How can a small protein cover a patch of leucines, isoleucines and aromatic rings while accommodating the charged side chains scattered among them? That is the chemical problem this site on a DinB family protein from an Acidobacteriota bacterium poses for an 80-residue minibinder. Nothing here is measured in a lab: all structures and outcomes are computed predictions.

Target: MTNEERALRTLLARIADWGEAHIKFDDAVKDFPVELRGKRPDGGPHSAWELLEHIRIAQWDIVEFTRDAKRHVSPEWPSGYWPSAPEPPSEGAWDESVAKVRDGMRALAEIANDLSFDLFARIEGGDGQTVLRELILAADHNSYHLGQLVMVRKILGA

Starting binder: GDDDDLFSDEELEAVVSFLRRQLMEHHGFSDEQAEQFVESFHRVRAQGNRATALYALLSQLASALLDPPYSLRGSEFAVR

Structure prediction before any mutation:
Amino acid sequence: MTNEERALRTLLARIADWGEAHIKFDDAVKDFPVELRGKRPDGGPHSAWELLEHIRIAQWDIVEFTRDAKRHVSPEWPSGYWPSAPEPPSEGAWDESVAKVRDGMRALAEIANDLSFDLFARIEGGDGQTVLRELILAADHNSYHLGQLVMVRKILGA
Amino acid sequence: GDDDDLFSDEELEAVVSFLRRQLMEHHGFSDEQAEQFVESFHRVRAQGNRATALYALLSQLASALLDPPYSLRGSEFAVR
């Protein structure tokens, strides 16, 4: 492996939760008030719970597709990538979702650092996607929706 | 932080040059598209610090790799 590829993999292992230009995931969700988790701001389409679950589901989908596209079945677009309600369905659901987002971020880093994944190869069983493309998608998607989650938090006064 | 010092300027240039070649070989980039990628990275880098340059790299990679049309498998759920 060239020094350039090693540097690229180091970058890719960190970018799903990169705090260089914005706050990190953990800081965005830390101490989020229970009573606000299910509230959609006036004029906004999504609550913090909806955005958290969307991040979790999309990241999970990207990870499982990248690991085994032949066996993975993606959720139905678009409804399968969102929760059915704006609020958490149970007391523990928020913390469980947060833990799963962290699990997914670790899985993305493992893929980036695992030399058995050829970053530039098309994923077998996919539709032409490369591993590089999927890692960038996860980073891009996470940053976009994390920004929305932080905005919801600020609008609601949390 | 420690992440801010992960890459030297030389390492970033090497990564960009490597990506230019890989995008042409594996993602069908023309010479012109590859030059636009490199130029866009340098333009943003000239405006900011190292953290901005790394963010610019991510932004340019996302633009290059995720432009429409997308397949439904892992690629079309952003913003929709």

Every mutation is in the binder, and each candidate is built from, and compared with, the best design so far.

## Candidate 1

Q: Q22, in helix 1, rests against the target's F120. Would you expect Q22Y to loosen the binder's hold?

A: Yes, the predicted hold loosens, and the starting design stays. No reliable pose emerges. Pairing two aromatic rings sounds attractive, but tyrosine may be too bulky here.

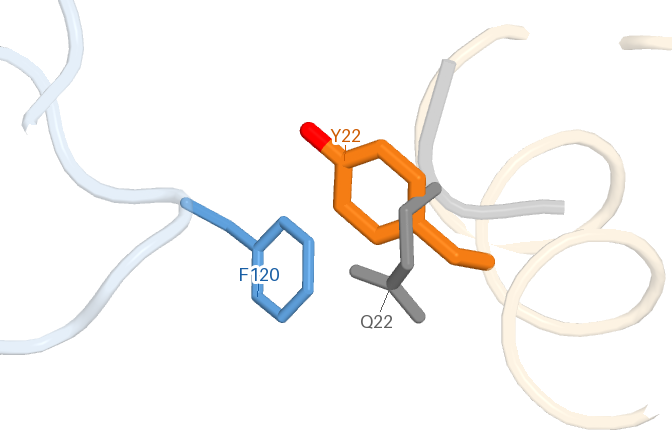
Q22Y beside the target's F120, with the old side chain gray, the new one orange and target residues blue. Here and below, any dashes link polar atoms that lie close in one sampled model; the description keeps to bonds found in a majority of the models.

## Candidate 2

Q: L54, in helix 3, packs against the target's W18. Could L54R cost the binder some of its grip?

A: No, the predicted grip tightens, and L54R is carried forward. The pose shifts: R54 lies against the target's L11 and forms a salt bridge with its E20, while the binder's Y55 reaches the target's H22. Arginine probably suits this border, offering a hydrocarbon stem to the leucine and a positive tip to the acid.

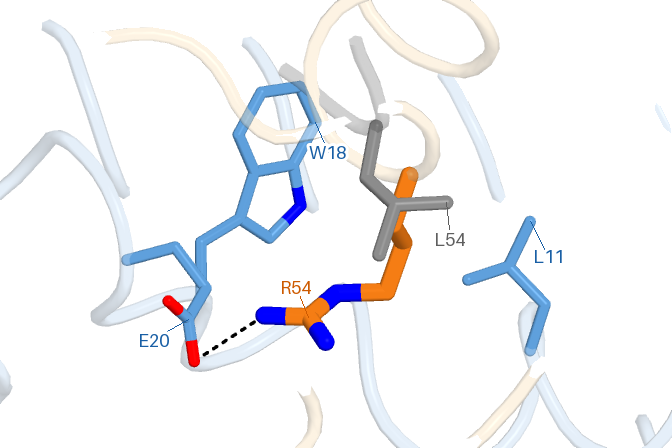
L54R with the target's L11, W18 and E20.

## Candidate 3

Q: L72, in helix 4, only grazes the target's R133. Can you tell me whether L72V makes a weaker binder?

A: Not weaker, just equivalent in the prediction, so it is not kept. V72 has no consistent contact with the target. The leucine probably had little to lose.

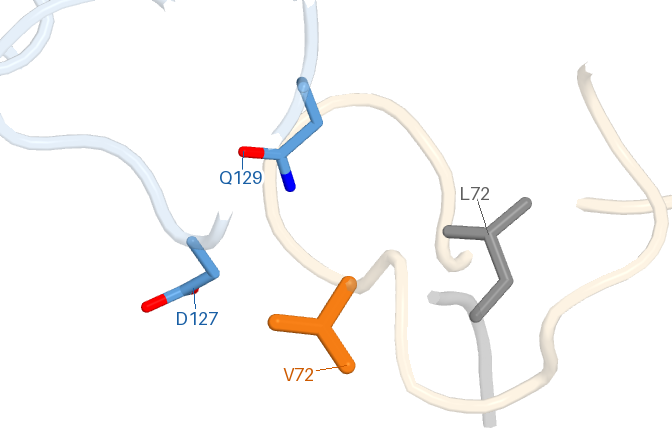
L72V near the target's D127 and Q129, with the old binder overlaid on the new pose.

## Candidate 4

Q: R80, at the binder's tail, forms a salt bridge with the target's D61 and leans on its F65. Say we introduce R80Q: gain, loss, or no real change?

A: No real change is predicted, and R80 stays for now. The pose shifts, leaving Q80 brushing the target's W82, Y144 and Q148. The binder's E76 and F77 pick up the target's W77 and L137, respectively, which may offset the lost bridge.

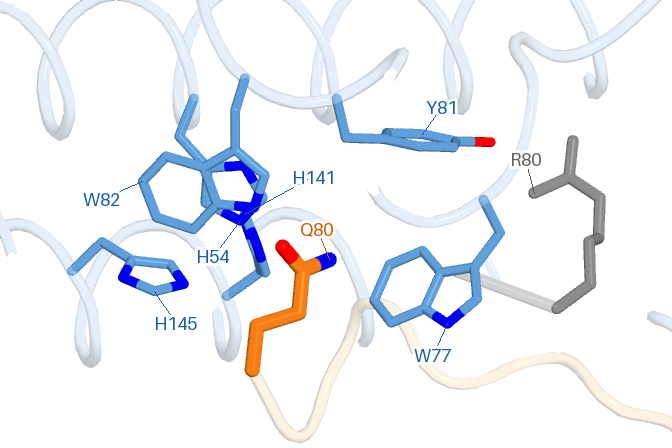
R80Q near the target's W77, Y81 and W82, with the old binder overlaid on the new pose.

## Candidate 5

Q: Q22 still sits against the target's F120. What happens to affinity with Q22L?

A: Predicted affinity falls, so glutamine stays. L22 still meets F120, and the binder's R73 even adds contacts with the target's F65, S74 and Q129. These contacts do not explain the loss, though a branched leucine, like tyrosine, may fit poorly in a tight space.

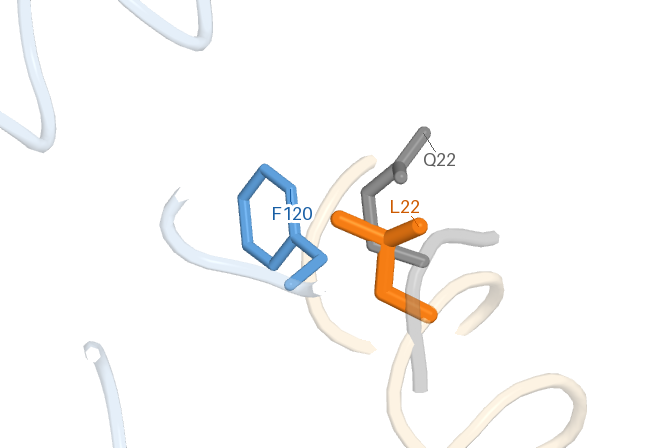
Q22L beside the target's F120.

## Candidate 6

Q: L66, in the loop after helix 3, nestles among the target's R133, I136, L137 and D140. L72 skims the target's R133, and R80 engages its D61 and F65. Does combining L66E, L72Y and R80I retain, exceed or fall short of the best design so far?

A: It falls far short in predicted binding and is dropped. There is no trustworthy pose. Replacing a well-packed leucine with an acid beside the target's D140 is a plausible cause, but the three mutations cannot be separated.

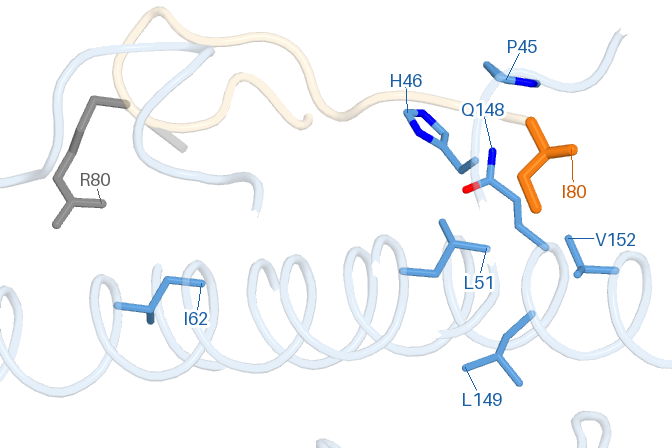
R80I near the target's H46, I62 and Q148, with the variant overlaid on the earlier pose.

## Candidate 7

Q: F77, in helix 4, lies against the target's Y144. Would you expect F77N to loosen the hold?

A: No, the predicted hold is essentially unchanged, and F77 stays. N77 makes no lasting target contact, suggesting that the ring contributes little here.

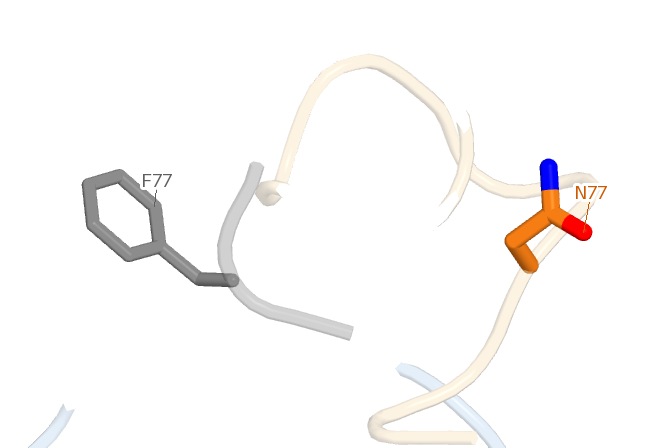
F77N, with the old binder overlaid on the new pose and no target residue near enough to draw.

## Candidate 8

Q: V15, in helix 1, lightly touches the target's E4, A7 and L8. L66 sits among the target's R133, I136, L137 and D140, and R80 meets its D61 and F65. Could V15T, L66F and R80Q together cost some grip?

A: Yes, the predicted grip loosens greatly, and the set is discarded. No dependable pose is found. R80Q was harmless alone, so suspicion falls on the polar threonine, the larger ring at position 66, or the combination.

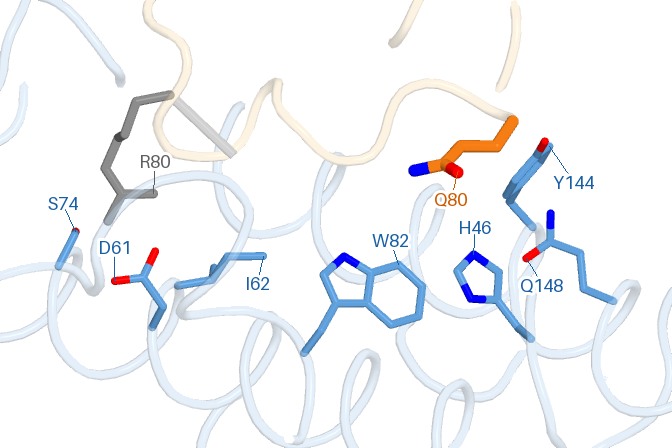
R80Q near the target's D61, W82 and Y144, with the variant overlaid on the earlier pose.

## Candidate 9

Q: V79, in the tail, rests on the target's Y81. I wonder whether V79D makes a weaker binder?

A: It is predicted to be about equivalent and is not adopted. D79 grazes the target's H54, W77, Y144 and H145. The binder's R73 gains the target's D61 and F65, and the binder's S75 meets the target's W77. This end seems able to trade one set of contacts for another.

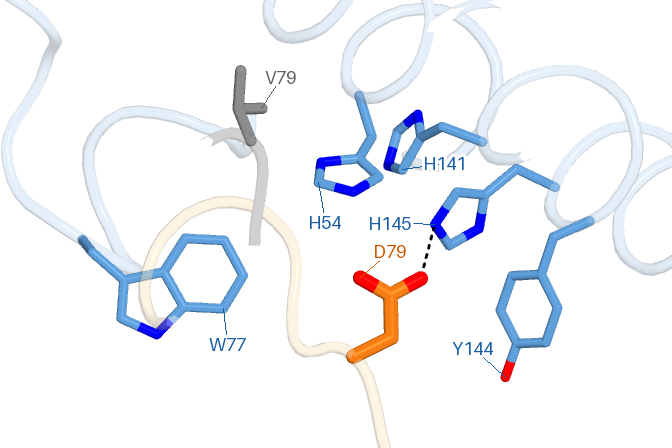
V79D near the target's H54, W77, Y144 and H145, with the old binder overlaid on the new pose.

## Candidate 10

Q: L58, in helix 3, packs against the target's L11, I15 and W18. Say we introduce L58V: gain, loss, or no real change?

A: No real change in predicted binding, so leucine remains. The shorter valine reaches only the target's I15. Staying hydrophobic may be enough at this position.

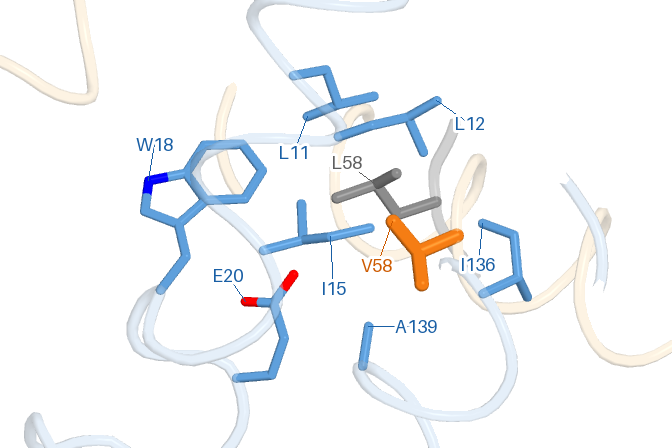
L58V with the target's L11, I15 and W18.

## Candidate 11

Q: H27, in helix 1, packs against and hydrogen-bonds to the target's T130, while R80 contacts its D61 and F65. What happens to affinity with H27Y and R80Q?

A: Predicted affinity rises, and both are carried forward. Y27 keeps both interactions with T130, while Q80 has no stable partner. Since R80Q alone made no difference, H27Y is the likely source. The contacts do not show why, but the larger ring may cover more surface while still hydrogen-bonding.

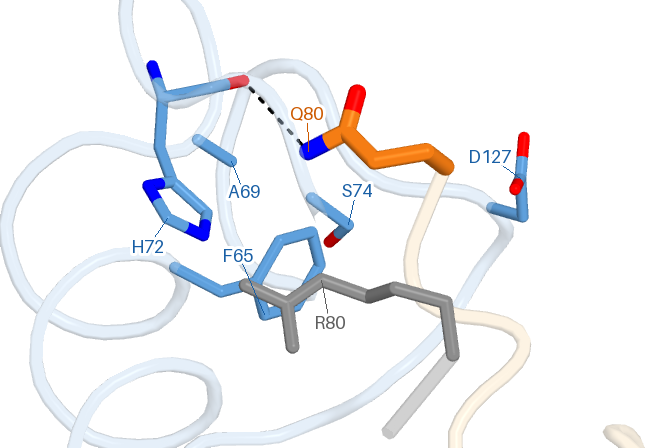
R80Q near the target's F65, H72 and S74, with the old binder overlaid on the new pose.

## Candidate 12

Q: H26, in helix 1, touches the target's F120, and L65, in helix 3, packs against its L132, R133 and I136. The loop residue Y70 has no regular partner. Does combining H26F, L65Y and Y70E retain, exceed or fall short of the best design so far?

A: It falls far short in the prediction and is set aside. No convincing pose forms. Tyrosine may overfill the space that L65 occupies, although the other mutations could also be responsible.

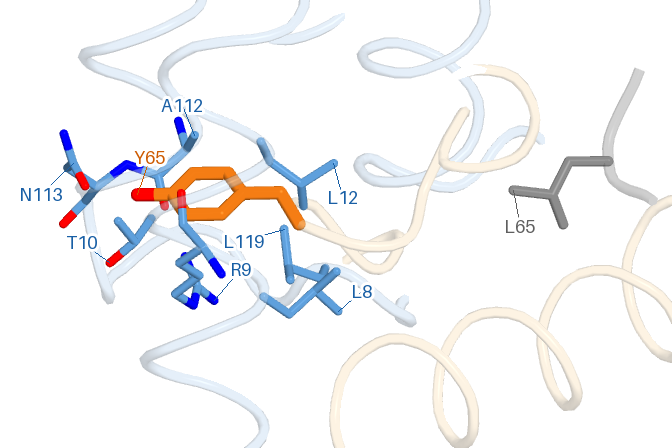
L65Y near the target's L8, L12 and L119, with the variant overlaid on the earlier pose.

## Candidate 13

Q: S75, in helix 4, makes no consistent target contact. Would you expect S75R to loosen the hold?

A: No, the computed hold is about the same, and serine stays. R75 merely brushes the target's W77, probably too lightly for its charge or length to matter.

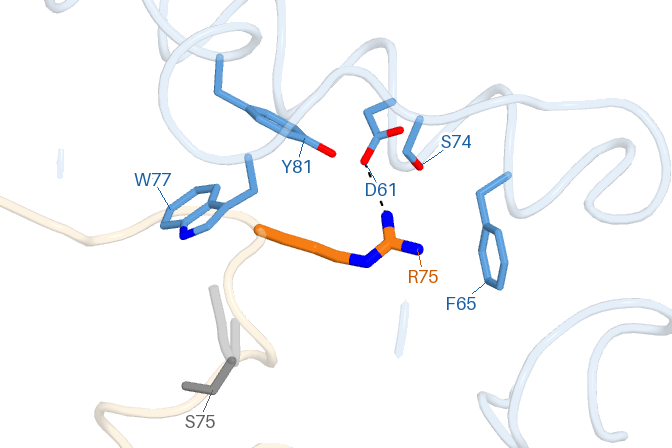
S75R near the target's F65, S74 and W77, with the old binder overlaid on the new pose.

## Candidate 14

Q: A14, in helix 1, sits against the target's E4, and L65 against its L132, R133 and I136. Could A14M with L65M cost some grip?

A: Yes, the predicted grip loosens sharply, and neither is kept. M14 adds the target's N3, and the binder's R21 pairs with the target's E4. However, M65 loses the target's I136, and the binder's Y55 leaves the target's H22. Flexible methionine may fill the spot less well than leucine, but crowding at position 14 is also possible.

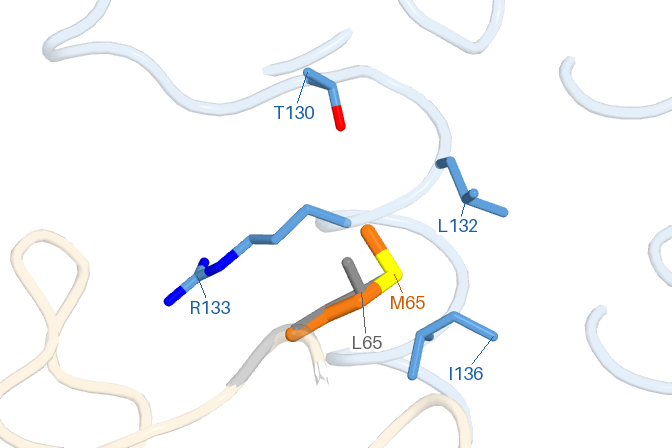
L65M with the target's T130, L132, R133 and I136.

## Candidate 15

Q: In the opening loop, L6 touches the target's R14, and F7 its A7 and L11. F18, in helix 1, meets the target's E4, E5 and F120. Can you tell me whether L6Y, F7L and F18I together make a weaker binder?

A: Not weaker but stronger, as predicted, and all three are carried forward. Y6 adds the target's L11, L7 adds its T10, and I18 adds its L8. The binder's E11 now touches the target's A7, while the binder's S17 and R21 form a hydrogen bond and a salt bridge with the target's E4. Slimmer side chains at 7 and 18 may let the helices settle together, but no single mutation can be credited.

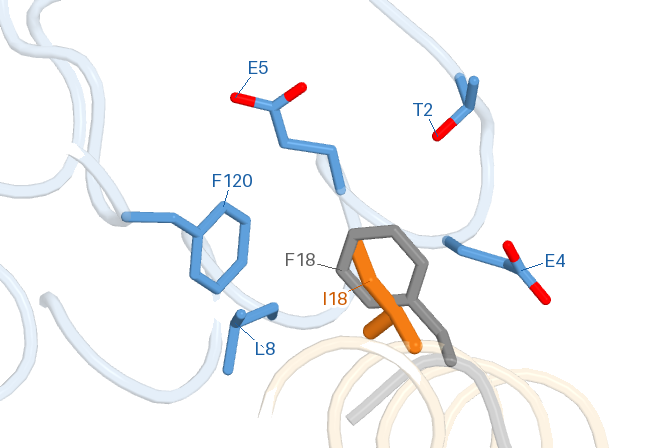
F18I with the target's E4, E5, L8 and F120.

## Candidate 16

Q: Q22 continues to pack against the target's F120. Say we introduce Q22A: gain, loss, or no real change?

A: A predicted gain, and Q22A is kept. Alanine still touches F120, although the binder's S71 loses a backbone hydrogen bond to the target's R133 and the binder's F77 leaves the target's W77. Given the earlier losses with tyrosine and leucine, a small, helix-favoring residue probably fits best against this ring.

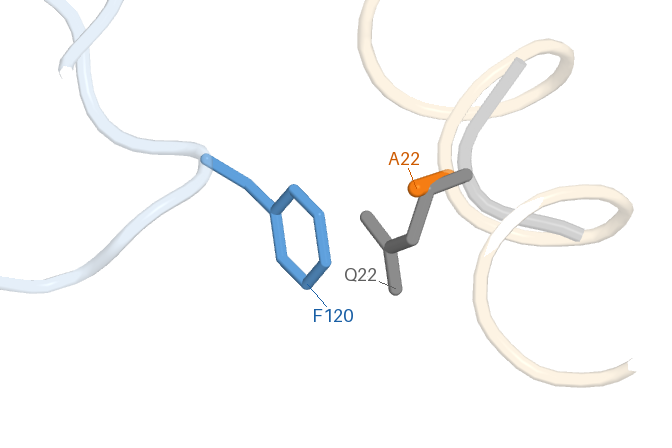
Q22A beside the target's F120.

## Candidate 17

Q: A51, in helix 3, skims the target's E20, and E76, in helix 4, rests on its W77. What happens to affinity with A51R and E76R?

A: Predicted affinity holds steady, so neither is adopted. R51 packs against the target's E20 and hydrogen-bonds to its backbone, and the binder's D3 pairs with the target's K24. R76 meets the target's F65 and forms salt bridges with its D61 and E134, but the binder's R73 loses those same bridges. One arginine seems simply to replace another.

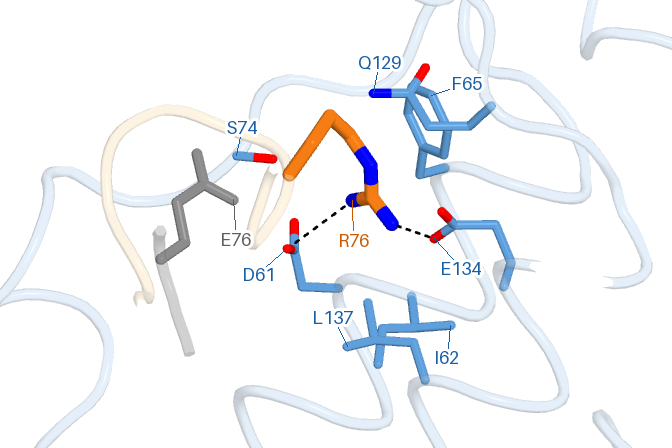
E76R near the target's D61, F65 and E134, with the old binder overlaid on the new pose.

## Candidate 18

Q: L7 contacts the target's A7, T10 and L11. Y27 hydrogen-bonds to the target's T130 and packs against it and L132, while L66 meets the target's R133, I136, L137 and D140. Does combining L7I, Y27N and L66Y retain, exceed or fall short of the best design so far?

A: Predicted binding falls far short, and the set is dropped. The pose shifts: I7 keeps only the target's L11, N27 loses steady contact, and Y66 hydrogen-bonds to the target's D140 but gives up its I136. The binder's Y6 also loses its hydrogen bond to the target's E20, and the binder's R73 leaves the target's D61 and F65. One new hydrogen bond probably cannot repay such widespread losses, whichever mutation causes them.

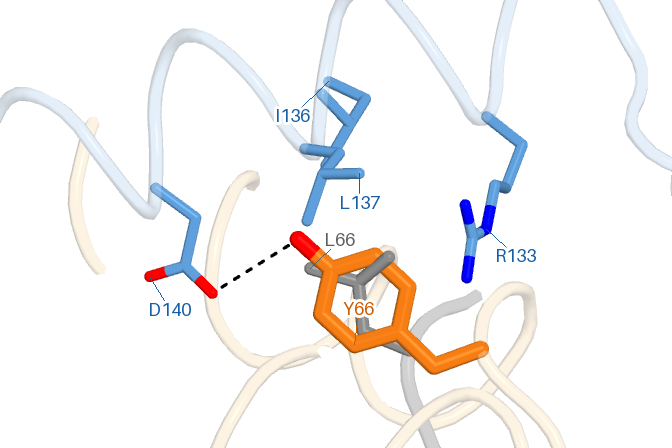
L66Y with the target's R133, I136, L137 and D140.

## Candidate 19

Q: S59, in helix 3, lightly touches the target's W18. Would you expect S59P to loosen the hold?

A: Yes, the predicted hold loosens, and serine stays. P59 has no lasting target contact. The neighboring L58 swaps the target's L11 and W18 for its I136 and A139, and the binder's L66 loses the target's I136. Proline lacks the backbone NH that a helix needs, so it probably distorts this stretch.

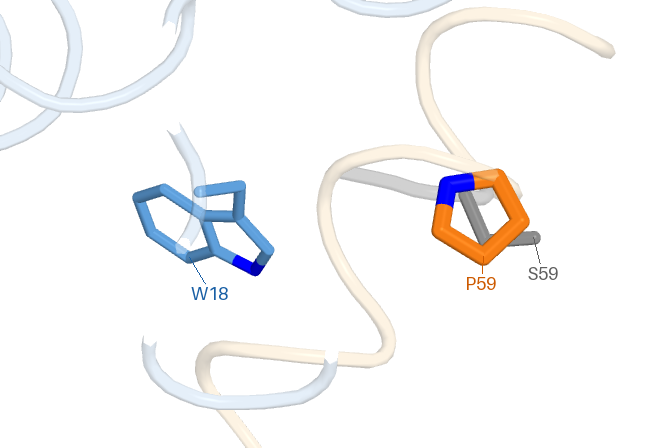
S59P beside the target's W18.

## What the target wants

The best design overall is candidate 16, which carries L6Y, F7L, F18I, Q22A, H27Y, L54R and R80Q. Its interface is confidently modelled, and its predicted binding is far better than that of the starting design.

Final binder: GDDDDYLSDEELEAVVSILRRALMEHYGFSDEQAEQFVESFHRVRAQGNRATARYALLSQLASALLDPPYSLRGSEFAVQ

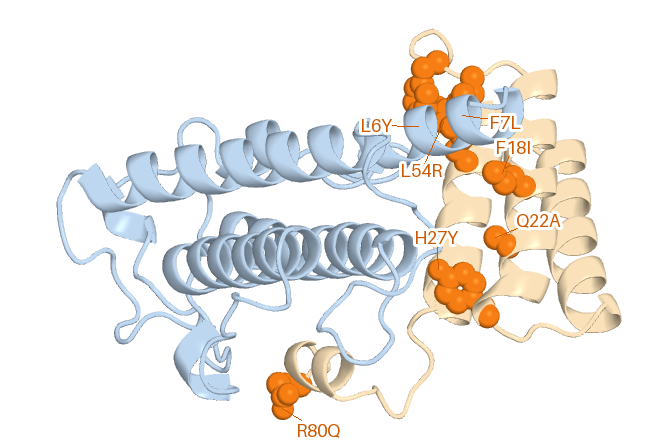
The final complex, with the target pale blue, the binder pale orange and side chains that differ from the start as orange spheres.

The predictions favor a hydrophobic center of moderately sized side chains. The binder's L7, V15, I18 and L19 cover the target's A7, L8 and L11, with Y6 alongside, and position 58 takes leucine or valine against the target's I15. The binder's L61, L65 and L66 gather around the target's I136. Every candidate that alters 65 or 66 fares far worse, though always with other mutations present.

Around that center, the predictions favor alanine at 22 against the target's F120, tyrosine at 27 against its T130, and arginine at 54 beside its E20. The binder's S17 and R21 supply polar partners for the target's E4.

Avoid large side chains at 22 and proline within helix 3, and be wary of replacing the leucines at 65 and 66. Helix 4 and the tail tolerate several changes but show little predicted reward, even for new salt bridges.